The target is the E3 ubiquitin-protein ligase DTX3L from Perciformes, possibly a single domain of it.

Target sequence: MDDYQHPLFFEAKRLTDKEKGKIRRYFQKKRDSGGGECSAVEPAEGDAYKISFVAKEDQERVLQKKFHNISLPSGDVRLTLNRAVAPQTPEAVAPQTPETPETPETPEQPSCSHSQVNIYIL

Starting minibinder sequence: QNFLEEILDIGEDFLSKKEYRRFSYFMSYVYKQNPSRKALLYYAYEKLKYFKLTEKEKKLFFYYLQ

This is the structural model for those sequences.
């Protein structure tokens, strides 16, 4: 029925159905979570769970809050939400070009770009 | 778990501590007088009007009780 197009993910111990419901209601409460209309809590890969918001703004406010503290029957939990982008561990691959190391190649601005590129290493 | 307890469990999720204390006191009184599901729903609906819930949150409250 509703378009739940804005997912967020969190890790947690195994949750009962009652606990999933309490978490959903927490994220439906704008005053506490920043959220709003959202899906049921669904299992995702590994120990992760997914909850999806209808409005992008609700997703963003929830994500902006670093910790969400929720009282569950099994004890209080503190959740951190992440976008479902696990795309980034791509040691994949792509990156690597089989460049021959000895092409002292791009020397062109190793230092300039070097300094530029490395400037925000902080 | 009786229906009063279900109402209070959902109330705890949506209400502040102060609101919940007032809500639970009132609903416990209603339960003692008339524990019927209809009465409990009616008086919960009337009492929630005094709290700071959005209209969507009120709708969700009762969605979870049905």
């Amino acid at each position: 029925m509703d378009d739940y197009q804005h997912p967020l993910f969190f890790e947690a111990k195994r949750l009962t159905d009652k606990e999933k419901g309490k978490i959903r209601r927490y994220f439906q409460k704008k005053r506490d979570s920043g959220g709003g209309e959202c899906s049921a809590v669904e299992p995702a890969e590994g120990d992760a769970y997914k909850i999806s918001f209808v409005a992008k703004e609700d997703q963003e406010r929830v994500l902006q809050k670093k910790f969400h503290n929720i009282s569950l029957p099994s004890g209080d939990v503190r959740l951190t939400l992440n976008r479902a982008v696990a795309p980034q561990t791509p040691e994949a691959v792509a990156p690597q070009t089989p460049e021959t190391p000895e092409t002292p190649e791009t020397p062109e601005q190793p230092s300039c770009s070097h300094s530029q590129v490395n400037i925000y290493i902080l | 778990q009786n229906f009063l307890e279900e109402i209070l469990d959902i109330g705890e999720d949506f209400l502040s501590k102060k609101e919940y204390r007032r809500f639970s006191y009132f609903m416990s009184y209603v339960y003692k007088q008339n524990p019927s599901r209809k009465a409990l729903l009616y008086y919960a609906y009337e009492k929630l009007k005094y709290f700071k819930l959005t209209e969507k949150e009120k709708k969700l409250f009762f969605y979870y009780l049905q």

All structures and outcomes here are computed predictions, not measurements, and real binding may differ.

The first variant, E57G/Y64F, changes helix 4 of the binder. Neither Glu57 nor Tyr64 has assignable contacts, because the starting design, which serves as the parent, cannot be placed reliably on the target. Predicted binding is reduced. The variant's placement is also uncertain, so contacts cannot explain the result, although glycine may destabilize the helix.

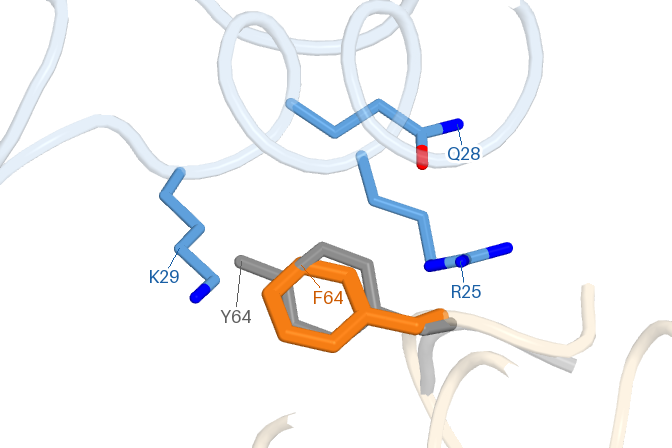
Y64F near target Arg25, Gln28 and Lys29, with the parent laid onto the variant's pose; the old side chain is gray, the new one orange and target residues blue. The close-ups each come from a single predicted structure, whose polar contacts are dashed; some don't hold up in repeat predictions, and the text doesn't count them.

D9G/I10Q/F14L replaces an acidic residue and two hydrophobic ones in helix 1, none with a defined partner on the target. These swaps are predicted to weaken binding. No dependable pose emerges, and their separate effects are unknown.

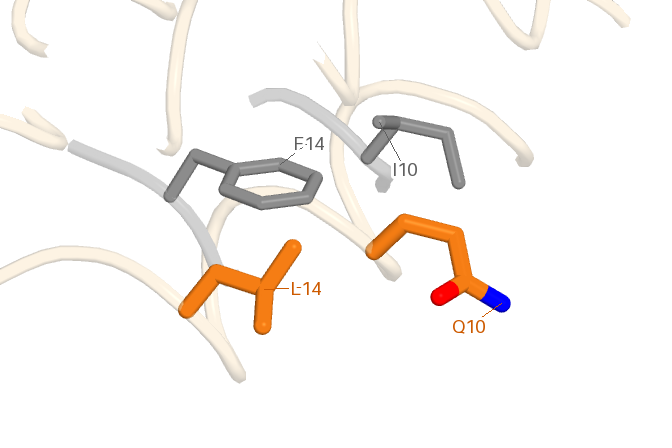
F14L and I10Q, with the parent laid onto the variant's pose and no target residue near enough to draw.

In D13R/E19A, the binder reverses a charge in helix 1 and removes one in helix 2, again at positions without established contacts. Predicted binding is reduced. The complex remains poorly defined and offers no structural explanation.

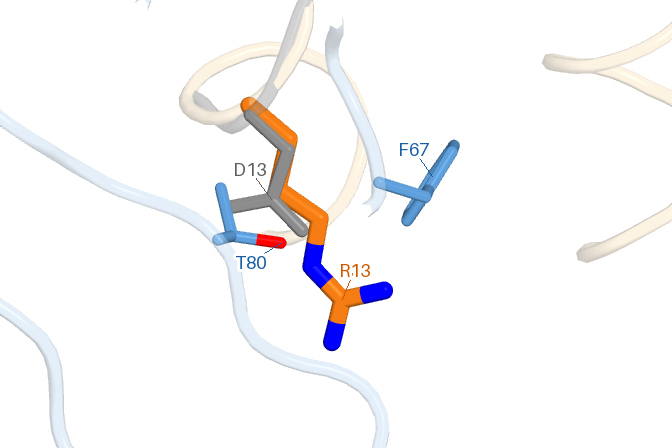
D13R near target Phe67 and Thr80, with the parent laid onto the variant's pose.

D13Y/F14T/S16W redistributes aromatic side chains across helix 1 and the following loop, where the parent's contacts are unknown. The combination is predicted to diminish binding, and the starting design stays the parent. This variant has no trustworthy pose to interpret either.

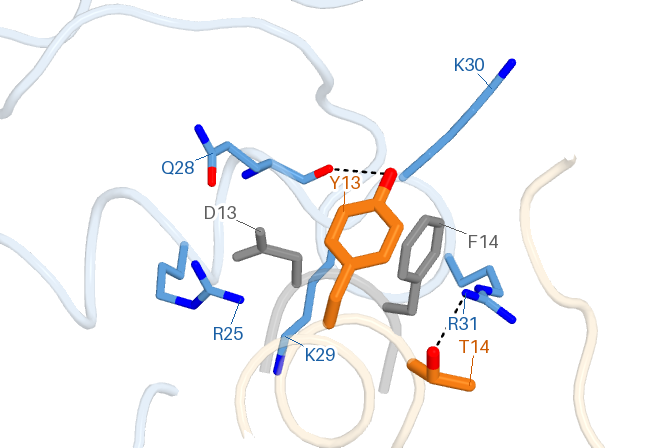
D13Y and F14T near target Arg25 and Gln28 to Arg31, with the parent laid onto the variant's pose.

The single swap L60F puts an aromatic ring in helix 4 in place of Leu60, which has no assignable contacts. Predicted binding is greatly improved, and the variant becomes the parent. The binder now adopts a well-defined pose, with Phe60 resting against target Gln28, Gly36 and Glu37. Because glycine has no side chain, it leaves the target's backbone accessible, and a broad, flat ring probably covers this patch better than branched leucine does.

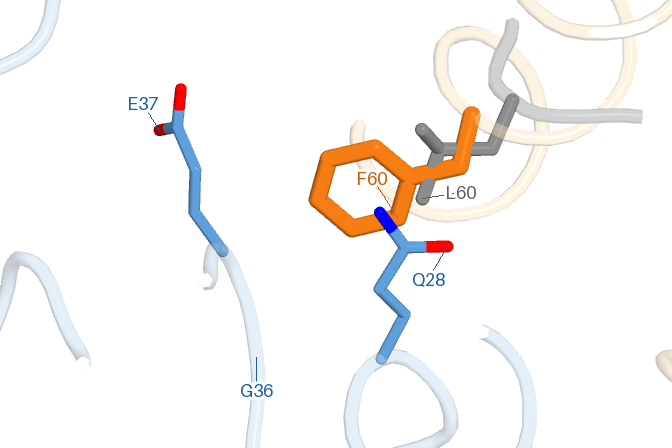
L60F beside target Gln28, Gly36 and Glu37.

E19R/E57M/F60A removes that ring along with two acidic groups. In the parent, Glu19 of helix 2 forms a salt bridge with target Arg31, while Glu57 of helix 4 lies against target Lys29 and hydrogen-bonds to the backbone of Lys30. The swaps are predicted to weaken binding sharply. The binder can no longer be placed with confidence. Loss of the ring is a plausible cause, but the two charge changes may also contribute.

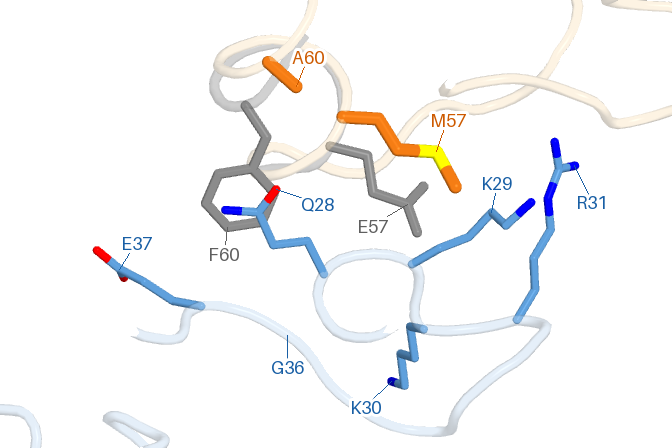
F60A and E57M laid onto the parent's pose, with target Gln28 to Arg31, Gly36 and Glu37.

D13W/K56Y/Y64F alters helices 1 and 4. Binder Asp13 forms salt bridges with target Lys22 and Arg25, Lys56 only grazes target Glu37, and Tyr64 lies against target Arg25 and Gln28, hydrogen-bonding to the latter. Predicted binding is greatly reduced, and no reliable pose remains. Tryptophan cannot replace the salt bridges and phenylalanine lacks the tyrosine hydroxyl, so either loss could matter, though neither is isolated here.

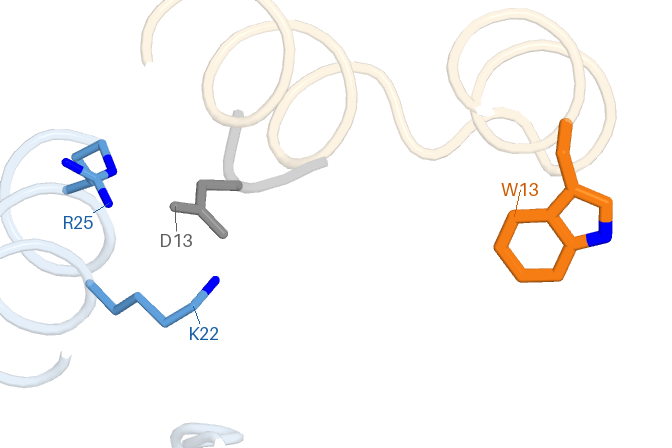
D13W laid onto the parent's pose, with target Lys22 and Arg25.

Y64N alone exchanges the helix 4 tyrosine that touches target Arg25 and Gln28 for a small amide. This swap is predicted to diminish binding severely. The pose becomes uncertain, suggesting that this particular parent depends on the reach or packing surface of Tyr64.

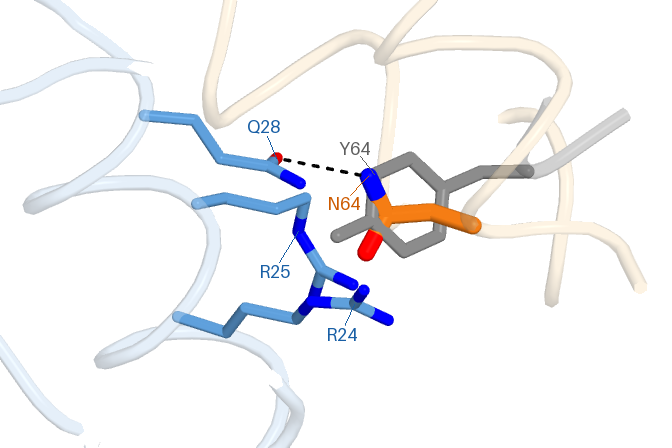
Y64N beside target Arg24, Arg25 and Gln28.

E57D keeps the negative charge but shortens the helix 4 side chain that contacts target Lys29 and the backbone of Lys30. Predicted binding is much reduced, and the L60F design remains the parent. The variant has no settled placement. Charge alone appears insufficient here, perhaps because aspartate, one methylene shorter, cannot reach the target backbone to make the hydrogen bond.

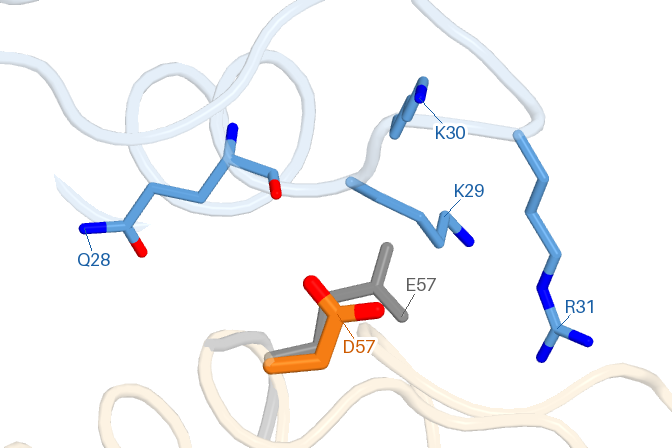
E57D laid onto the parent's pose, with target Gln28, Lys29, Lys30 and Arg31.

I10V/K47S/Y64N spans three binder helices. Ile10 in helix 1 leans on target Arg25, Lys47 in helix 3 has no consistent target contact, and Tyr64 in helix 4 meets target Arg25 and Gln28. Together the swaps are predicted to strengthen binding, and all three are carried forward. Val10 and Asn64 both still touch Arg25, and Asn64 hydrogen-bonds to Gln28, but the binder shifts. Its Asp9 gains packing and a salt bridge with target Lys18, and its Lys59 pairs with target Glu37, while its Phe14, Glu19 and Lys52 lose their bonds to target Arg31. Since Y64N alone is unfavorable, its effect evidently depends on one or both accompanying swaps. The smaller valine may permit a pose that suits asparagine, although a role for Ser47 cannot be excluded.

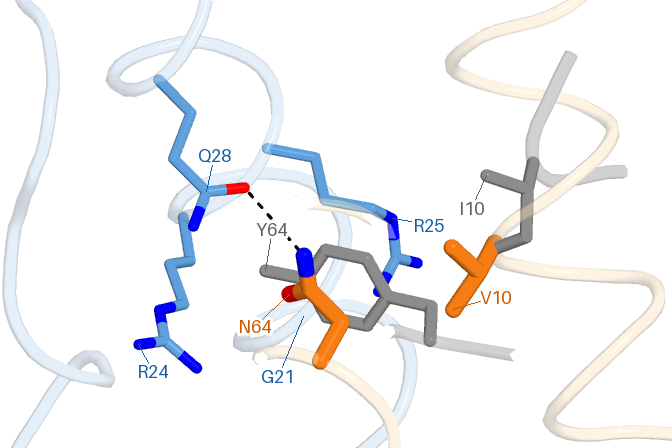
Y64N and I10V beside target Gly21, Arg24, Arg25 and Gln28.

D9E/F60K/Y63W lengthens the helix 1 partner of target Lys18 and replaces the ring lying over target Gln28, Gly36 and Glu37. It also enlarges Tyr63 in helix 4, which touches target Glu37 and has a backbone hydrogen bond with target Arg24. The result is a large reduction in predicted binding, with no dependable pose. Flexible, charged lysine is probably a poor substitute for the flat face of Phe60, even beside a glutamate, but the other swaps may share responsibility.

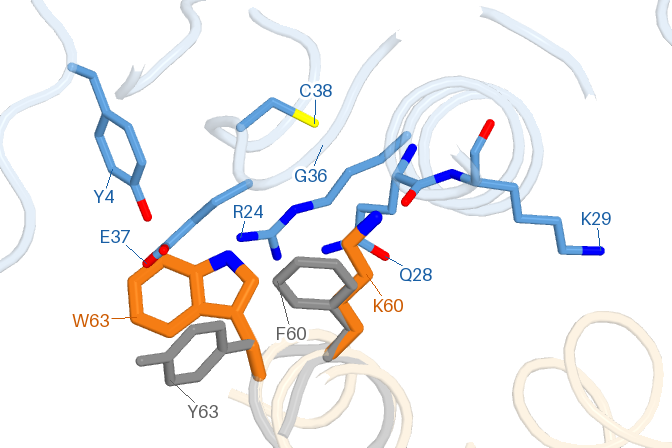
F60K and Y63W laid onto the parent's pose, with target residues including Arg24, Gln28, Gly36 and Glu37.

E6D/Y63N shortens Glu6 in helix 1, which makes no persistent target contact, and removes the Tyr63 ring from beside target Glu37. The pair is predicted to boost binding and gives the new parent. Asp6 likewise has no steady partner, and Asn63 keeps the backbone hydrogen bond with target Arg24 while giving up the Glu37 contact. Neighboring binder Asn64 gains a hydrogen bond to target Arg25. That bond may explain the improvement, although neither swap can be credited individually.

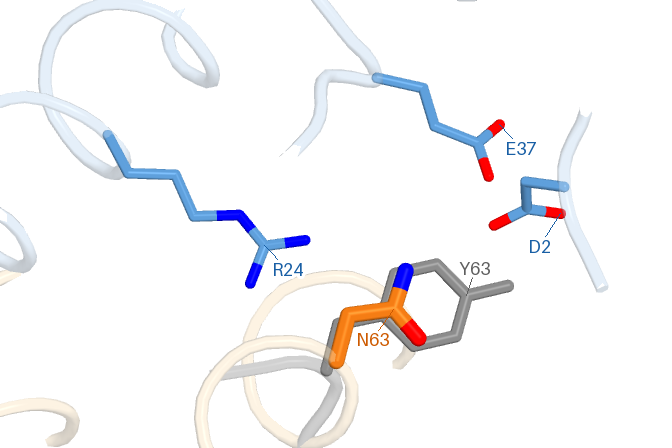
Y63N beside target Asp2, Arg24 and Glu37.

V10A trims the helix 1 side chain that rests on target Arg25 to a methyl group. Predicted binding is sharply reduced, and the binder loses its defined placement. Isoleucine and valine both support this contact, so alanine is probably too small to pack against the arginine side chain.

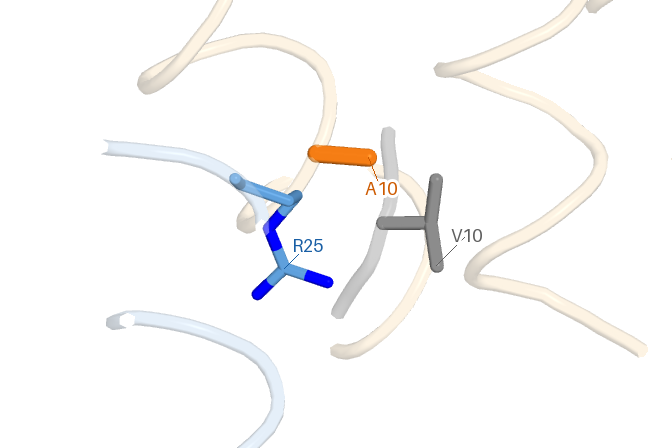
V10A beside target Arg25.

D9E/D13Y/K59R changes residues that form salt bridges: helix 1 Asp9 with target Lys18, Asp13 with target Lys22 and Arg25, and helix 4 Lys59 with target Glu37. The set is predicted to weaken binding greatly, and its new contacts cannot be assigned. D13Y is the likeliest cause because it alone removes a charge, but the altered geometry at positions 9 and 59 could also matter.

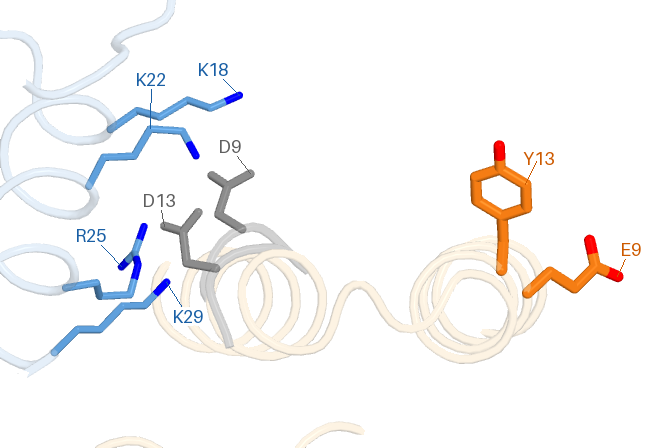
D13Y and D9E laid onto the parent's pose, with target Lys18, Lys22, Arg25 and Lys29.

E12Q neutralizes a helix 1 glutamate that only brushes target Lys22. Predicted binding is essentially unchanged, and the parent is retained. Although the pose shifts, Gln12 makes similarly marginal contact with Lys22, suggesting that the charge at this peripheral position contributes little.

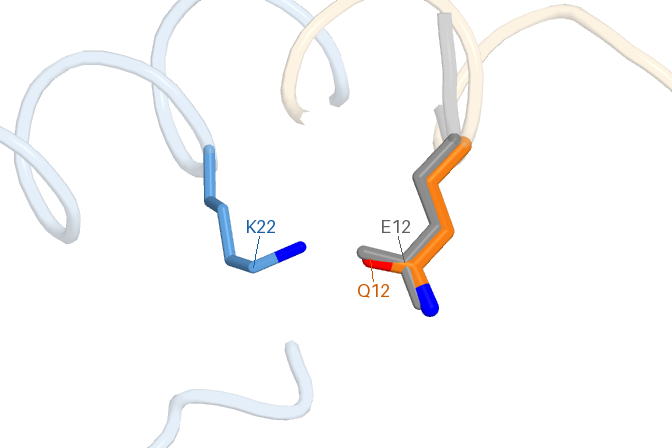
E12Q beside target Lys22.

F60L/N64Y restores two starting residues in helix 4. In the parent, Phe60 covers target Gln28, Gly36 and Glu37, and Asn64 hydrogen-bonds to target Arg25 and Gln28. The reversion is predicted to diminish binding by a wide margin and leaves the pose uncertain. This agrees with the earlier preference for phenylalanine over leucine, though tyrosine may also fit the shifted interface poorly.

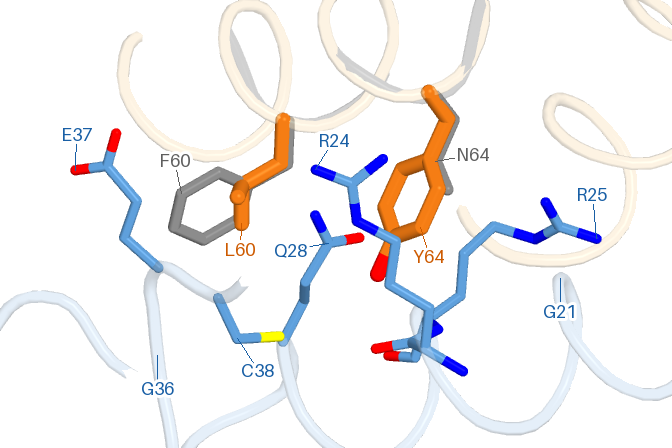
N64Y and F60L laid onto the parent's pose, with target residues including Arg25, Gln28, Gly36 and Glu37.

The best design overall is the parent produced by E6D/Y63N, which carries E6D/I10V/K47S/L60F/Y63N/Y64N relative to the start. Its predicted binding is greatly improved over the starting design, and its interface is modelled with confidence.

Final sequence: QNFLEDILDVGEDFLSKKEYRRFSYFMSYVYKQNPSRKALLYYAYESLKYFKLTEKEKKFFFNNLQ

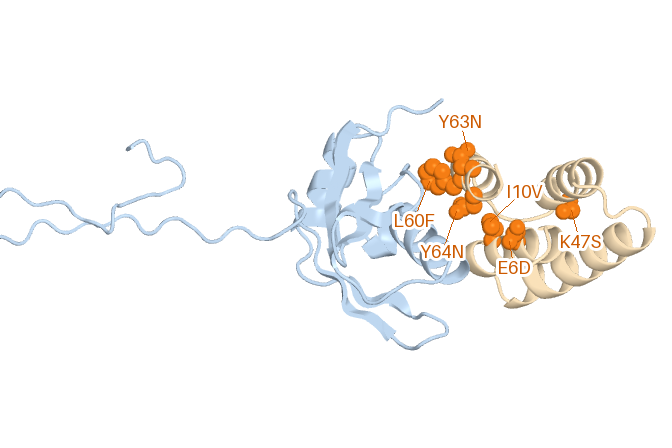
The final complex, with the target pale blue, the binder pale orange and side chains that differ from the start as orange spheres.

Against this target, the predictions favor a binder whose helices 1 and 4 meet the basic helical face running from Lys18 to Gln28 and the nearby Gly36 and Glu37 loop. The clearest preference is for phenylalanine at binder position 60, lying over target Gln28 and that loop. Target Arg25 is a hub, best met by a branched hydrophobic residue such as valine at position 10, with binder Phe14 alongside. Complementary charges surround this packing: binder Asp9 pairs with target Lys18, Asp13 with target Lys22 and Arg25, and Lys59 with target Glu37, although none is tested alone. Asparagine at position 64 hydrogen-bonds to target Arg25 and Gln28 but is favored only in combination with other swaps. Position 63 contributes a backbone hydrogen bond with target Arg24 and appears not to need a ring.

The predictions argue against alanine at position 10, leucine at position 60 and, at least in the earlier pose, shortening Glu57. With less certainty, because the evidence comes from combined swaps, they also disfavor alanine or lysine at position 60 and bulky aromatic residues in place of Asp13.